# Mutating a minibinder against a GTP cyclohydrolase 1 type 2 homolog

The target was a GTP cyclohydrolase 1 type 2 homolog from Bacteroidales, possibly a single domain of it. Its binding site spanned helices and loops, mixing hydrophobic side chains with charged ones.

Target sequence: MKIKQIVSALERFAPLPLQDGFDNAGLQIGLTEAEATGALLCLDVTEAVLDEAIALGYNLVISHHPLIFKGYKSITGKDYVERCILKAIKNDIVIYSAHTNLDNAYGGVNYKIAEKIGLKNLQVLEPKENSLQDDLTQAGAGMVGELDEPETELEFLKRIKKTFEVGCVRHNRLTGREIQKVSLCGGAGAFLLPQAIRAGADVFITGEIKYHDYFGHEGDILMAEIGHYESEQYTKEIFYSIIRDLFPNFALQSSKINTNPIKYL

Starting minibinder, 79 residues: GDEELERLLEEIVEEAKKNDPESREAVRRFVEQLIERFGGDREKVIKILKRLLKLFIKNGVSMYYGRRLVRVIRELRAQ

Structure prediction before any mutation:
């Protein structure tokens, strides 16, 4: 089986035109006509993740975050990206990324987060034009949905902390209301706070919220920052589900390396 | 009629909520049976499957089911 078949399967679910304008989703390194020996799934490509792929004998690495975001005038190992490029090329490893196209896709990152929280009646917070996807699904940024039963704010936050394995949940002042309508965006989604407020959400959850973004919302909406890596860590399950379903005998593994660069004391 | 079909769709949504190997197989068989029963009218089959997709989304079932259903609908459209 060729690597291009796996790449095409991912692109059918998360078409590259769905990516945001700043993004560099898609093939990062390598030739997709090669026979696939196995795929390693990760959030971020690091030298340790590439070493893991080499040890497994896998020649495809699929990440959520692109390895390459900028143009390079030379590749001489000056930073970790260049060292990853060199290592991948020297070992015939193809690197593919589904990034904001997967954030915006039906069944993508925000749908997975919503599933982990237990939400129903899902709607995107910021719809994209339907011309980028067919009439079956709504593509767009963020998510809002509803819990089956209301929860107190503290019980909800404690459950989210456990579900996403969060070292520290940062949040604003409690509103004193129960949580039932939950809004979210994995990663750096604070830009969707206005949409979450307009949707009437009881809480907005994202990976990163800047200090000054908390100001002016006390009592209006609970805001919770759960960590970029933590919010997106289950993205590997999306890759796994798509590939395992289509290619049940293909060698496929989620990376066992925790690439979260952030630690908590 | 239509009321009986809606009841069957709601039953399969409840099955999908279990999200185990048996429920995944049951949903697959149900979709196959719909295609067999109504396969002479491709547009009708697709309309029913789109309704099921909306119910999966409304009820928050695992995205495993929704992704598979989208693939089936696209394959039917390509025939």
């Amino acid at each position: 089986m060729k690597i291009k078949q796996i790449v095409s399967a991912l692109e059918r679910f998360a078409p590259l035109p769905l990516q945001d304008g700043f993004d560099n989703a898609g093939l990062q390194i390598g030739l997709t006509e090669a026979e696939a020996t196995g795929a390693l799934l990760c959030l971020d490509v690091t030298e340790a993740v590439l070493d893991e792929a080499i040890a497994l004998g896998y020649n495809l690495v699929i990440s959520h975050h692109p390895l390459i975001f900028k143009g390079y005038k030379s590749i001489t190992g000056k930073d970790y990206v260049e060292r990853c490029i060199l290592k991948a090329i020297k070992n015939d490893i193809v690197i593919y990324s589904a990034h904001t196209n997967l954030d915006n896709a039906y069944g993508g990152v925000n749908y997975k987060i919503a599933e982990k929280i237990g939400l129903k009646n899902l709607q995107v917070l910021e719809p994209k034009e339907n011309s980028l996807q067919d009439d079956l699904t709504q593509a767009g940024a963020g998510m809002v949905g509803e819990l089956d039963e209301p929860e107190t704010e503290l019980e909800f936050l404690k459950r989210i902390k456990k579900t996403f394995e969060v070292g520290c949940v940062r949040h604003n002042r409690l509103t004193g209301r129960e949580i039932q309508k939950v809004s979210l965006c994995g990663g750096a989604g604070a830009f969707l706070l206005p949409q979450a407020i307009r949707a009437g959400a009881d809480v907005f959850i994202t990976g990163e919220i800047k200090y000054h973004d908390y100001f002016g919302h006390e009592g209006d909406i609970l805001m919770a920052e759960i960590g970029h890596y933590e919010s997106e860590q289950y993205t590997k399950e999306i890759f796994y589900s798509i590939i395992r379903d289509l290619f049940p005998n293909f060698a496929l593994q989620s990376s066992k390396i925790n690439t979260n660069p952030i630690k908590y004391l | 009629g239509d009321e009986e079909l809606e009841r069957l769709l709601e039953e399969i949504v409840e099955e999908a909520k279990k999200n185990d190997p048996e429920s995944r197989e049951a949903v697959r068989r149900f979709v196959e049976q719909l295609i067999e029963r109504f396969g002479g009218d491709r547009e009708k089959v697709i309309k029913i499957l789109k309704r099921l997709l909306k119910l999966f989304i409304k009820n928050g079932v695992s995205m495993y089911y929704g992704r598979r259903l989208v693939r089936v609908i696209r394959e039917l459209r390509a025939q």

All structures and binding changes here were computed predictions, with nothing measured in the lab. Each mutant was made from the best binder so far, called the parent.

## 1. R67W

Arg67, in binder helix 4, lay against target Phe13 and Ile242 and hydrogen-bonded to Ser241 and the Gly107 backbone. R67W was predicted to benefit binding and was carried forward.

Tryptophan gave up those hydrogen bonds but touched target Phe13, Ile242 and Asp245, while binder Val70 gained contact with target Thr137. The broad ring probably suited this largely hydrophobic patch better than a charge did.

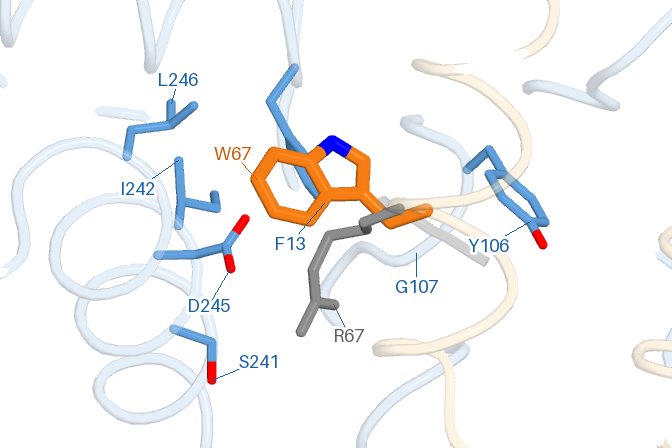
R67W near target Phe13, Ile242 and Asp245, with the old side chain gray, the new one orange and target residues blue. Each close-up shows one of several predicted models, with close polar atoms joined by dashes; the description keeps to bonds found in a majority of the models.

## 2. S62G, M63F and W67R

Binder Ser62 grazed target Glu115, Met63 contacted target Tyr106, Gly107 and Tyr111, and Trp67 covered the Phe13 patch. Scoring the three mutations suggested far poorer binding.

No reliable binding arrangement emerged. Undoing the tryptophan probably contributed, but the effects could not be separated.

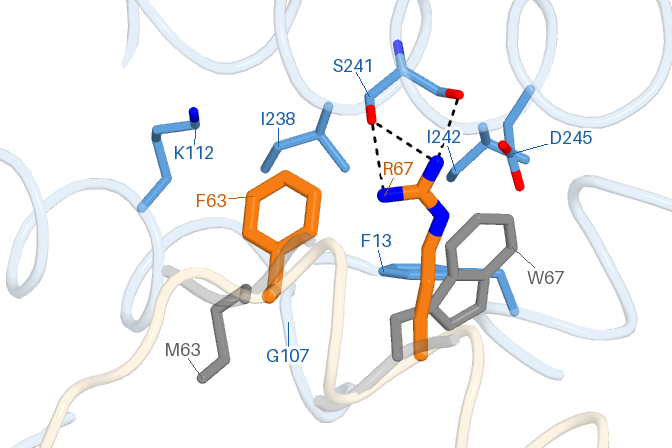
W67R and M63F with target Phe13, Gly107 and Ile242.

## 3. R68K

Arg68, in binder helix 4, formed a salt bridge with target Asp245. Relative to the parent, R68K made the predicted interaction weaker.

Lysine kept the bridge, so the contacts did not explain the loss.

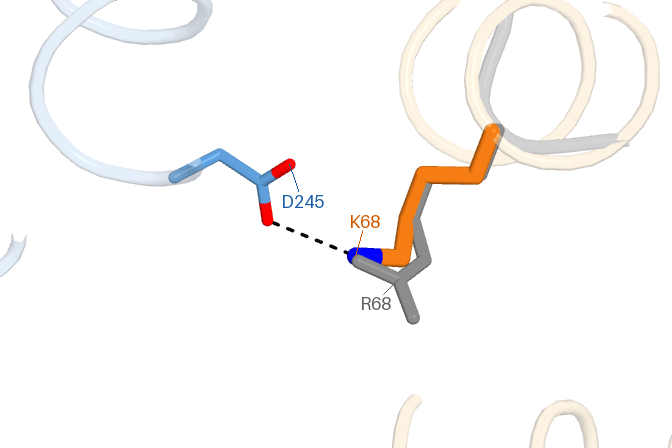
R68K with target Asp245.

## 4. I57N, V70R and R71F

Ile57, in binder helix 3, touched target Tyr106. In helix 4, Val70 contacted target Tyr106, Leu136 and Thr137, while Arg71 paired with target Asp245 and touched Leu246. The combination was predicted to improve binding and became the parent.

Asn57 lay against target Asn121 and Leu122, hydrogen-bonding to both backbones. Arg70 retained target Tyr106 and Thr137 and added a salt bridge to Asp134, and Phe71 rested on target Arg12. Binder Met63 lost contact with target Tyr106. No single mutation could be credited.

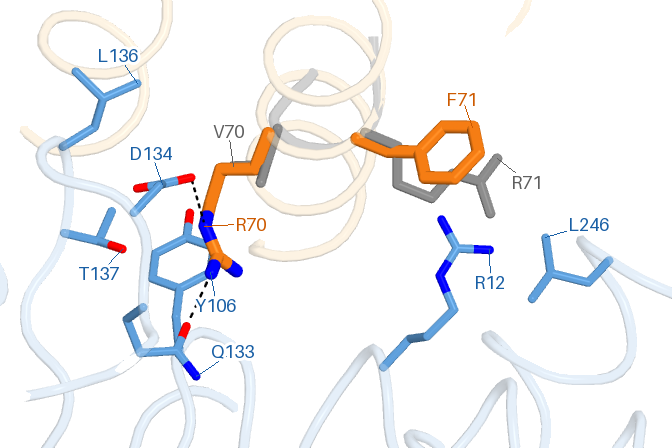
V70R and R71F with target Arg12, Tyr106 and Asp134.

## 5. G60Q

Gly60, in a binder loop, only brushed target Leu119 and Lys120. Modelling G60Q suggested much poorer binding.

Glutamine contacted target Gly118, Leu119 and Lys120 and hydrogen-bonded to Asp148 and the Gly118 backbone, but binder Asn57 lost its packing against target Asn121. The loop may have needed glycine's small size or backbone freedom more than extra contacts.

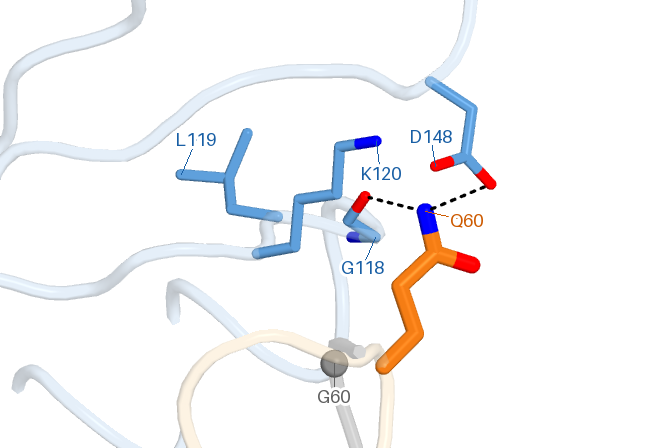
G60Q with target Gly118, Leu119, Lys120 and Asp148.

## 6. N57M

Binder Asn57 hydrogen-bonded to the target loop at Asn121 and Leu122. N57M made the computed interaction far weaker.

The binder could no longer be placed with confidence. Methionine lacks the amide that probably anchored it to target Leu122. Earlier parents had docked with isoleucine here, so this dependence may have been specific to the newer background.

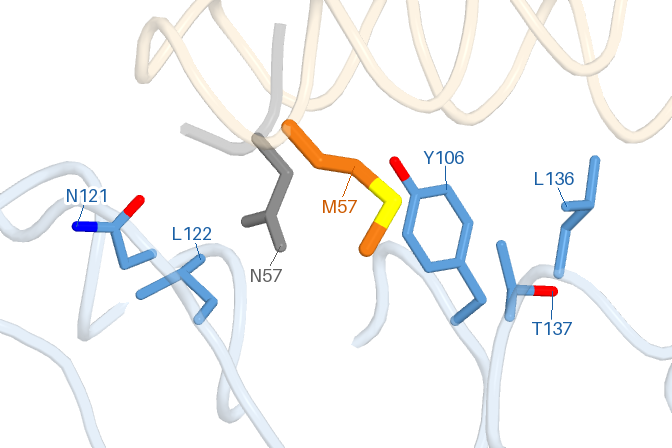
N57M with target Tyr106, Asn121 and Leu122.

## 7. F71H, R74N and R77F

Along binder helix 4, Phe71 leaned on target Arg12, Arg74 skimmed target Arg12 and Asp134, and Arg77 paired with target Asp135. Together, the mutations were predicted to be detrimental.

His71 only grazed target Phe13, and neither Asn74 nor Phe77 held a steady contact. This stretch of helix seemed to lose its grip, though the responsible mutation was unclear.

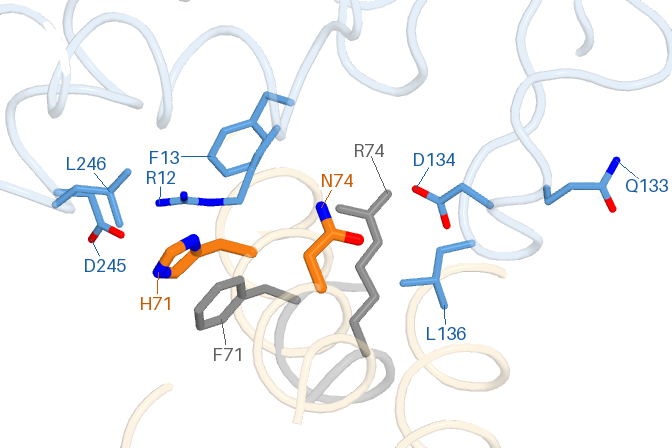
F71H and R74N with target Arg12, Phe13 and Asp134.

## 8. R68N

Binder Arg68 lay against target Asp245 in a salt bridge. Scoring R68N pointed to poorer predicted binding.

Asparagine hardly reached the aspartate, and binder Ser62 and Met63 lost their hydrogen bonds to target Glu115. Shortening and neutralizing the side chain probably hurt. Since lysine had also fallen short, arginine's forked tip may have mattered beyond its charge.

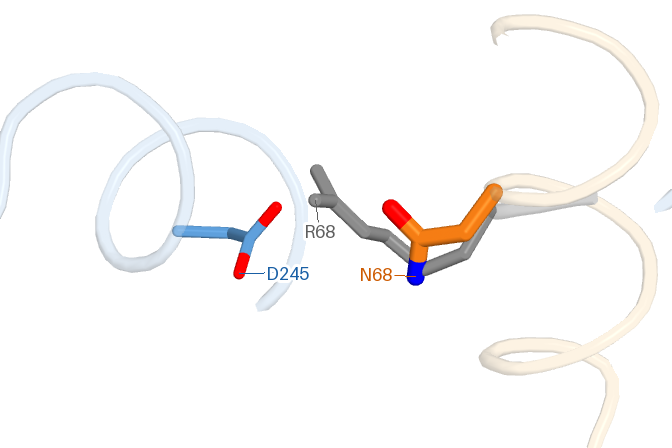
R68N with target Asp245.

## 9. M63Q

Met63, in binder helix 4, touched target Gly107, Tyr111 and Ile238, with a backbone hydrogen bond to Glu115. M63Q weakened the modelled interaction.

Glutamine kept the hydrogen bond but packed only against target Tyr111. Its polar tip was probably a poor match for this mostly nonpolar surface.

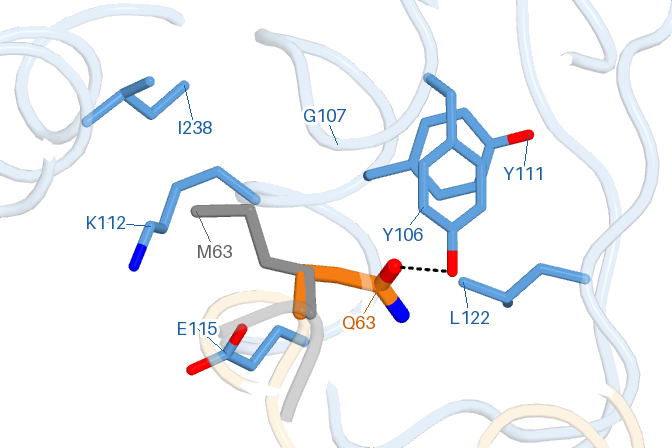
M63Q with target Gly107, Tyr111, Glu115 and Ile238.

## 10. K58E

Lys58, in binder helix 3, made only glancing contact with target Lys120 and Asn121. K58E was predicted to be about neutral for binding, and the parent was retained.

Glutamate stayed just as peripheral, which probably explained why reversing the charge mattered so little.

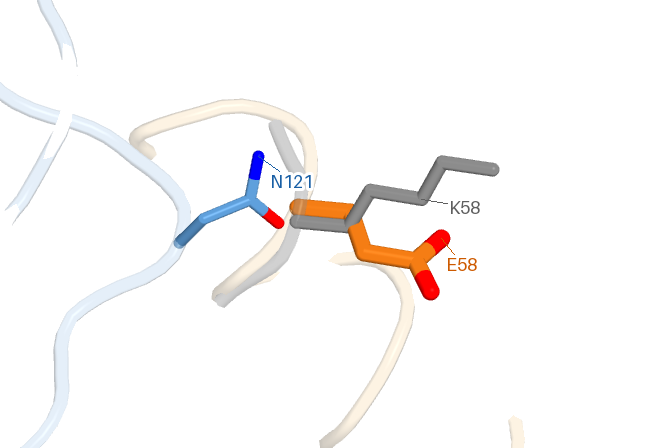
K58E with target Asn121.

## 11. L53P

Leu53, in binder helix 3, rested against target Leu136. Modelling L53P suggested far poorer binding.

Proline made no lasting target contact, and binder Met63 lost its backbone hydrogen bond to target Glu115. Lacking a backbone NH, proline probably distorted the helix as well as removing a hydrophobic contact.

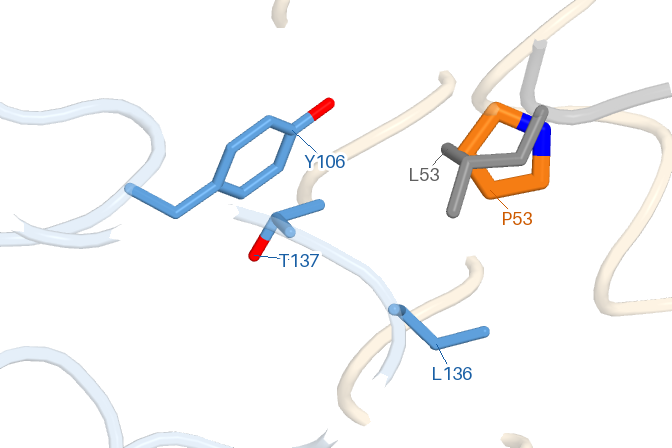
L53P with target Tyr106, Leu136 and Thr137.

## 12. M63T

The parent's Met63 still contacted target Gly107, Tyr111, Ile238 and Glu115. M63T left the predicted interaction about as strong as before, and methionine stayed.

Threonine sat against target Tyr106, Gly107 and Tyr111 without the Glu115 hydrogen bond. Compared with glutamine, this suggested that close packing mattered more here than that bond.

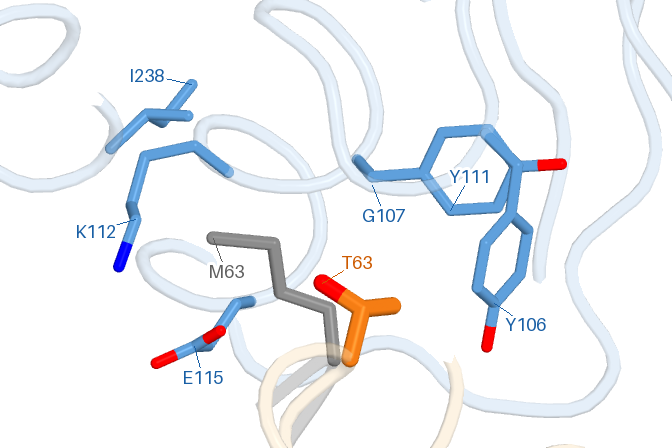
M63T with target Tyr106, Gly107 and Tyr111.

## 13. M63E

This mutation replaced the same binder methionine beside target Gly107, Tyr111 and Ile238. M63E was predicted to be strongly detrimental to binding.

No dependable complex was obtained. A carboxylate would probably be costly to bury here, especially near the target's negatively charged Glu115.

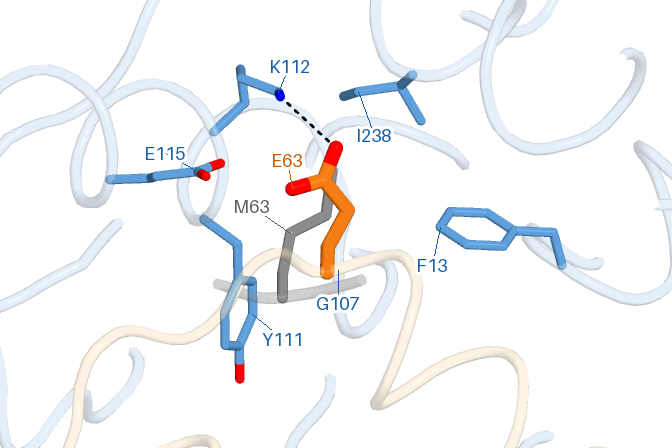
M63E with target Tyr111, Glu115 and Ile238.

## 14. R74E

Arg74, in binder helix 4, only lightly touched target Arg12 and Asp134. Scoring R74E suggested better predicted binding, and it was kept.

Glu74 formed a salt bridge with target Arg12, plausibly turning repulsion into attraction. Binder Lys54 gained contact with target Leu136, Met63 regained target Tyr106, and Arg70 hydrogen-bonded to the target's Arg12 backbone. Binder Lys50 and Arg77 lost their salt bridges to target Asp135.

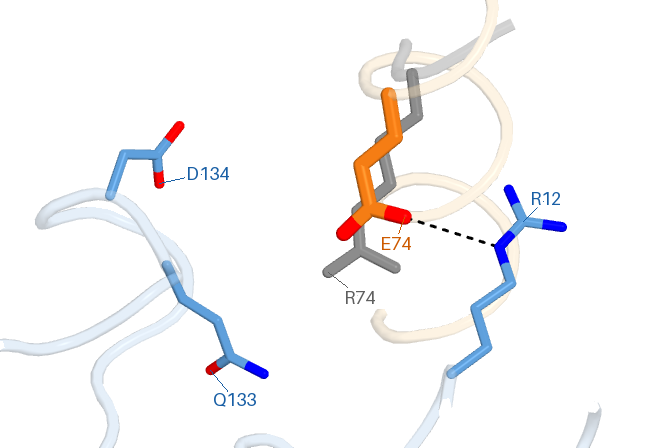
R74E with target Arg12, Gln133 and Asp134.

## The final design

The best design carried I57N, R67W, V70R, R71F and R74E. It was predicted to bind far better than the start, with a confidently modelled interface.

Final sequence: GDEELERLLEEIVEEAKKNDPESREAVRRFVEQLIERFGGDREKVIKILKRLLKLFNKNGVSMYYGWRLRFVIEELRAQ

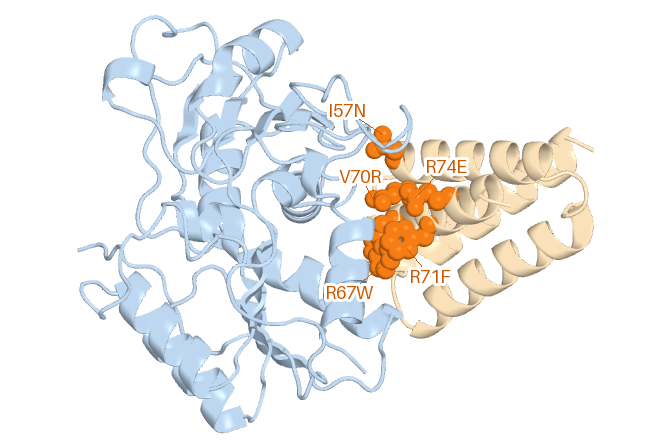
The final complex, with the target pale blue, the binder pale orange and side chains that differ from the start as orange spheres.

## What this target wants from a binder

The predictions favored a large aromatic, tryptophan, at binder position 67 over target Phe13 and Ile242, with arginine at 68 pairing with target Asp245. Binder position 57 suited asparagine, bonded to the target backbone at Asn121 and Leu122. Position 63 accepted methionine or threonine against target Gly107 and Tyr111. Around target Arg12, they favored an acidic residue at binder position 74, alongside Arg70 and Phe71, whose individual contributions were not isolated.

They disfavored proline at binder position 53, glutamine in place of Gly60, methionine at 57, glutamine or glutamate at 63, and lysine or asparagine at 68. Extra contacts alone did not guarantee better predicted binding.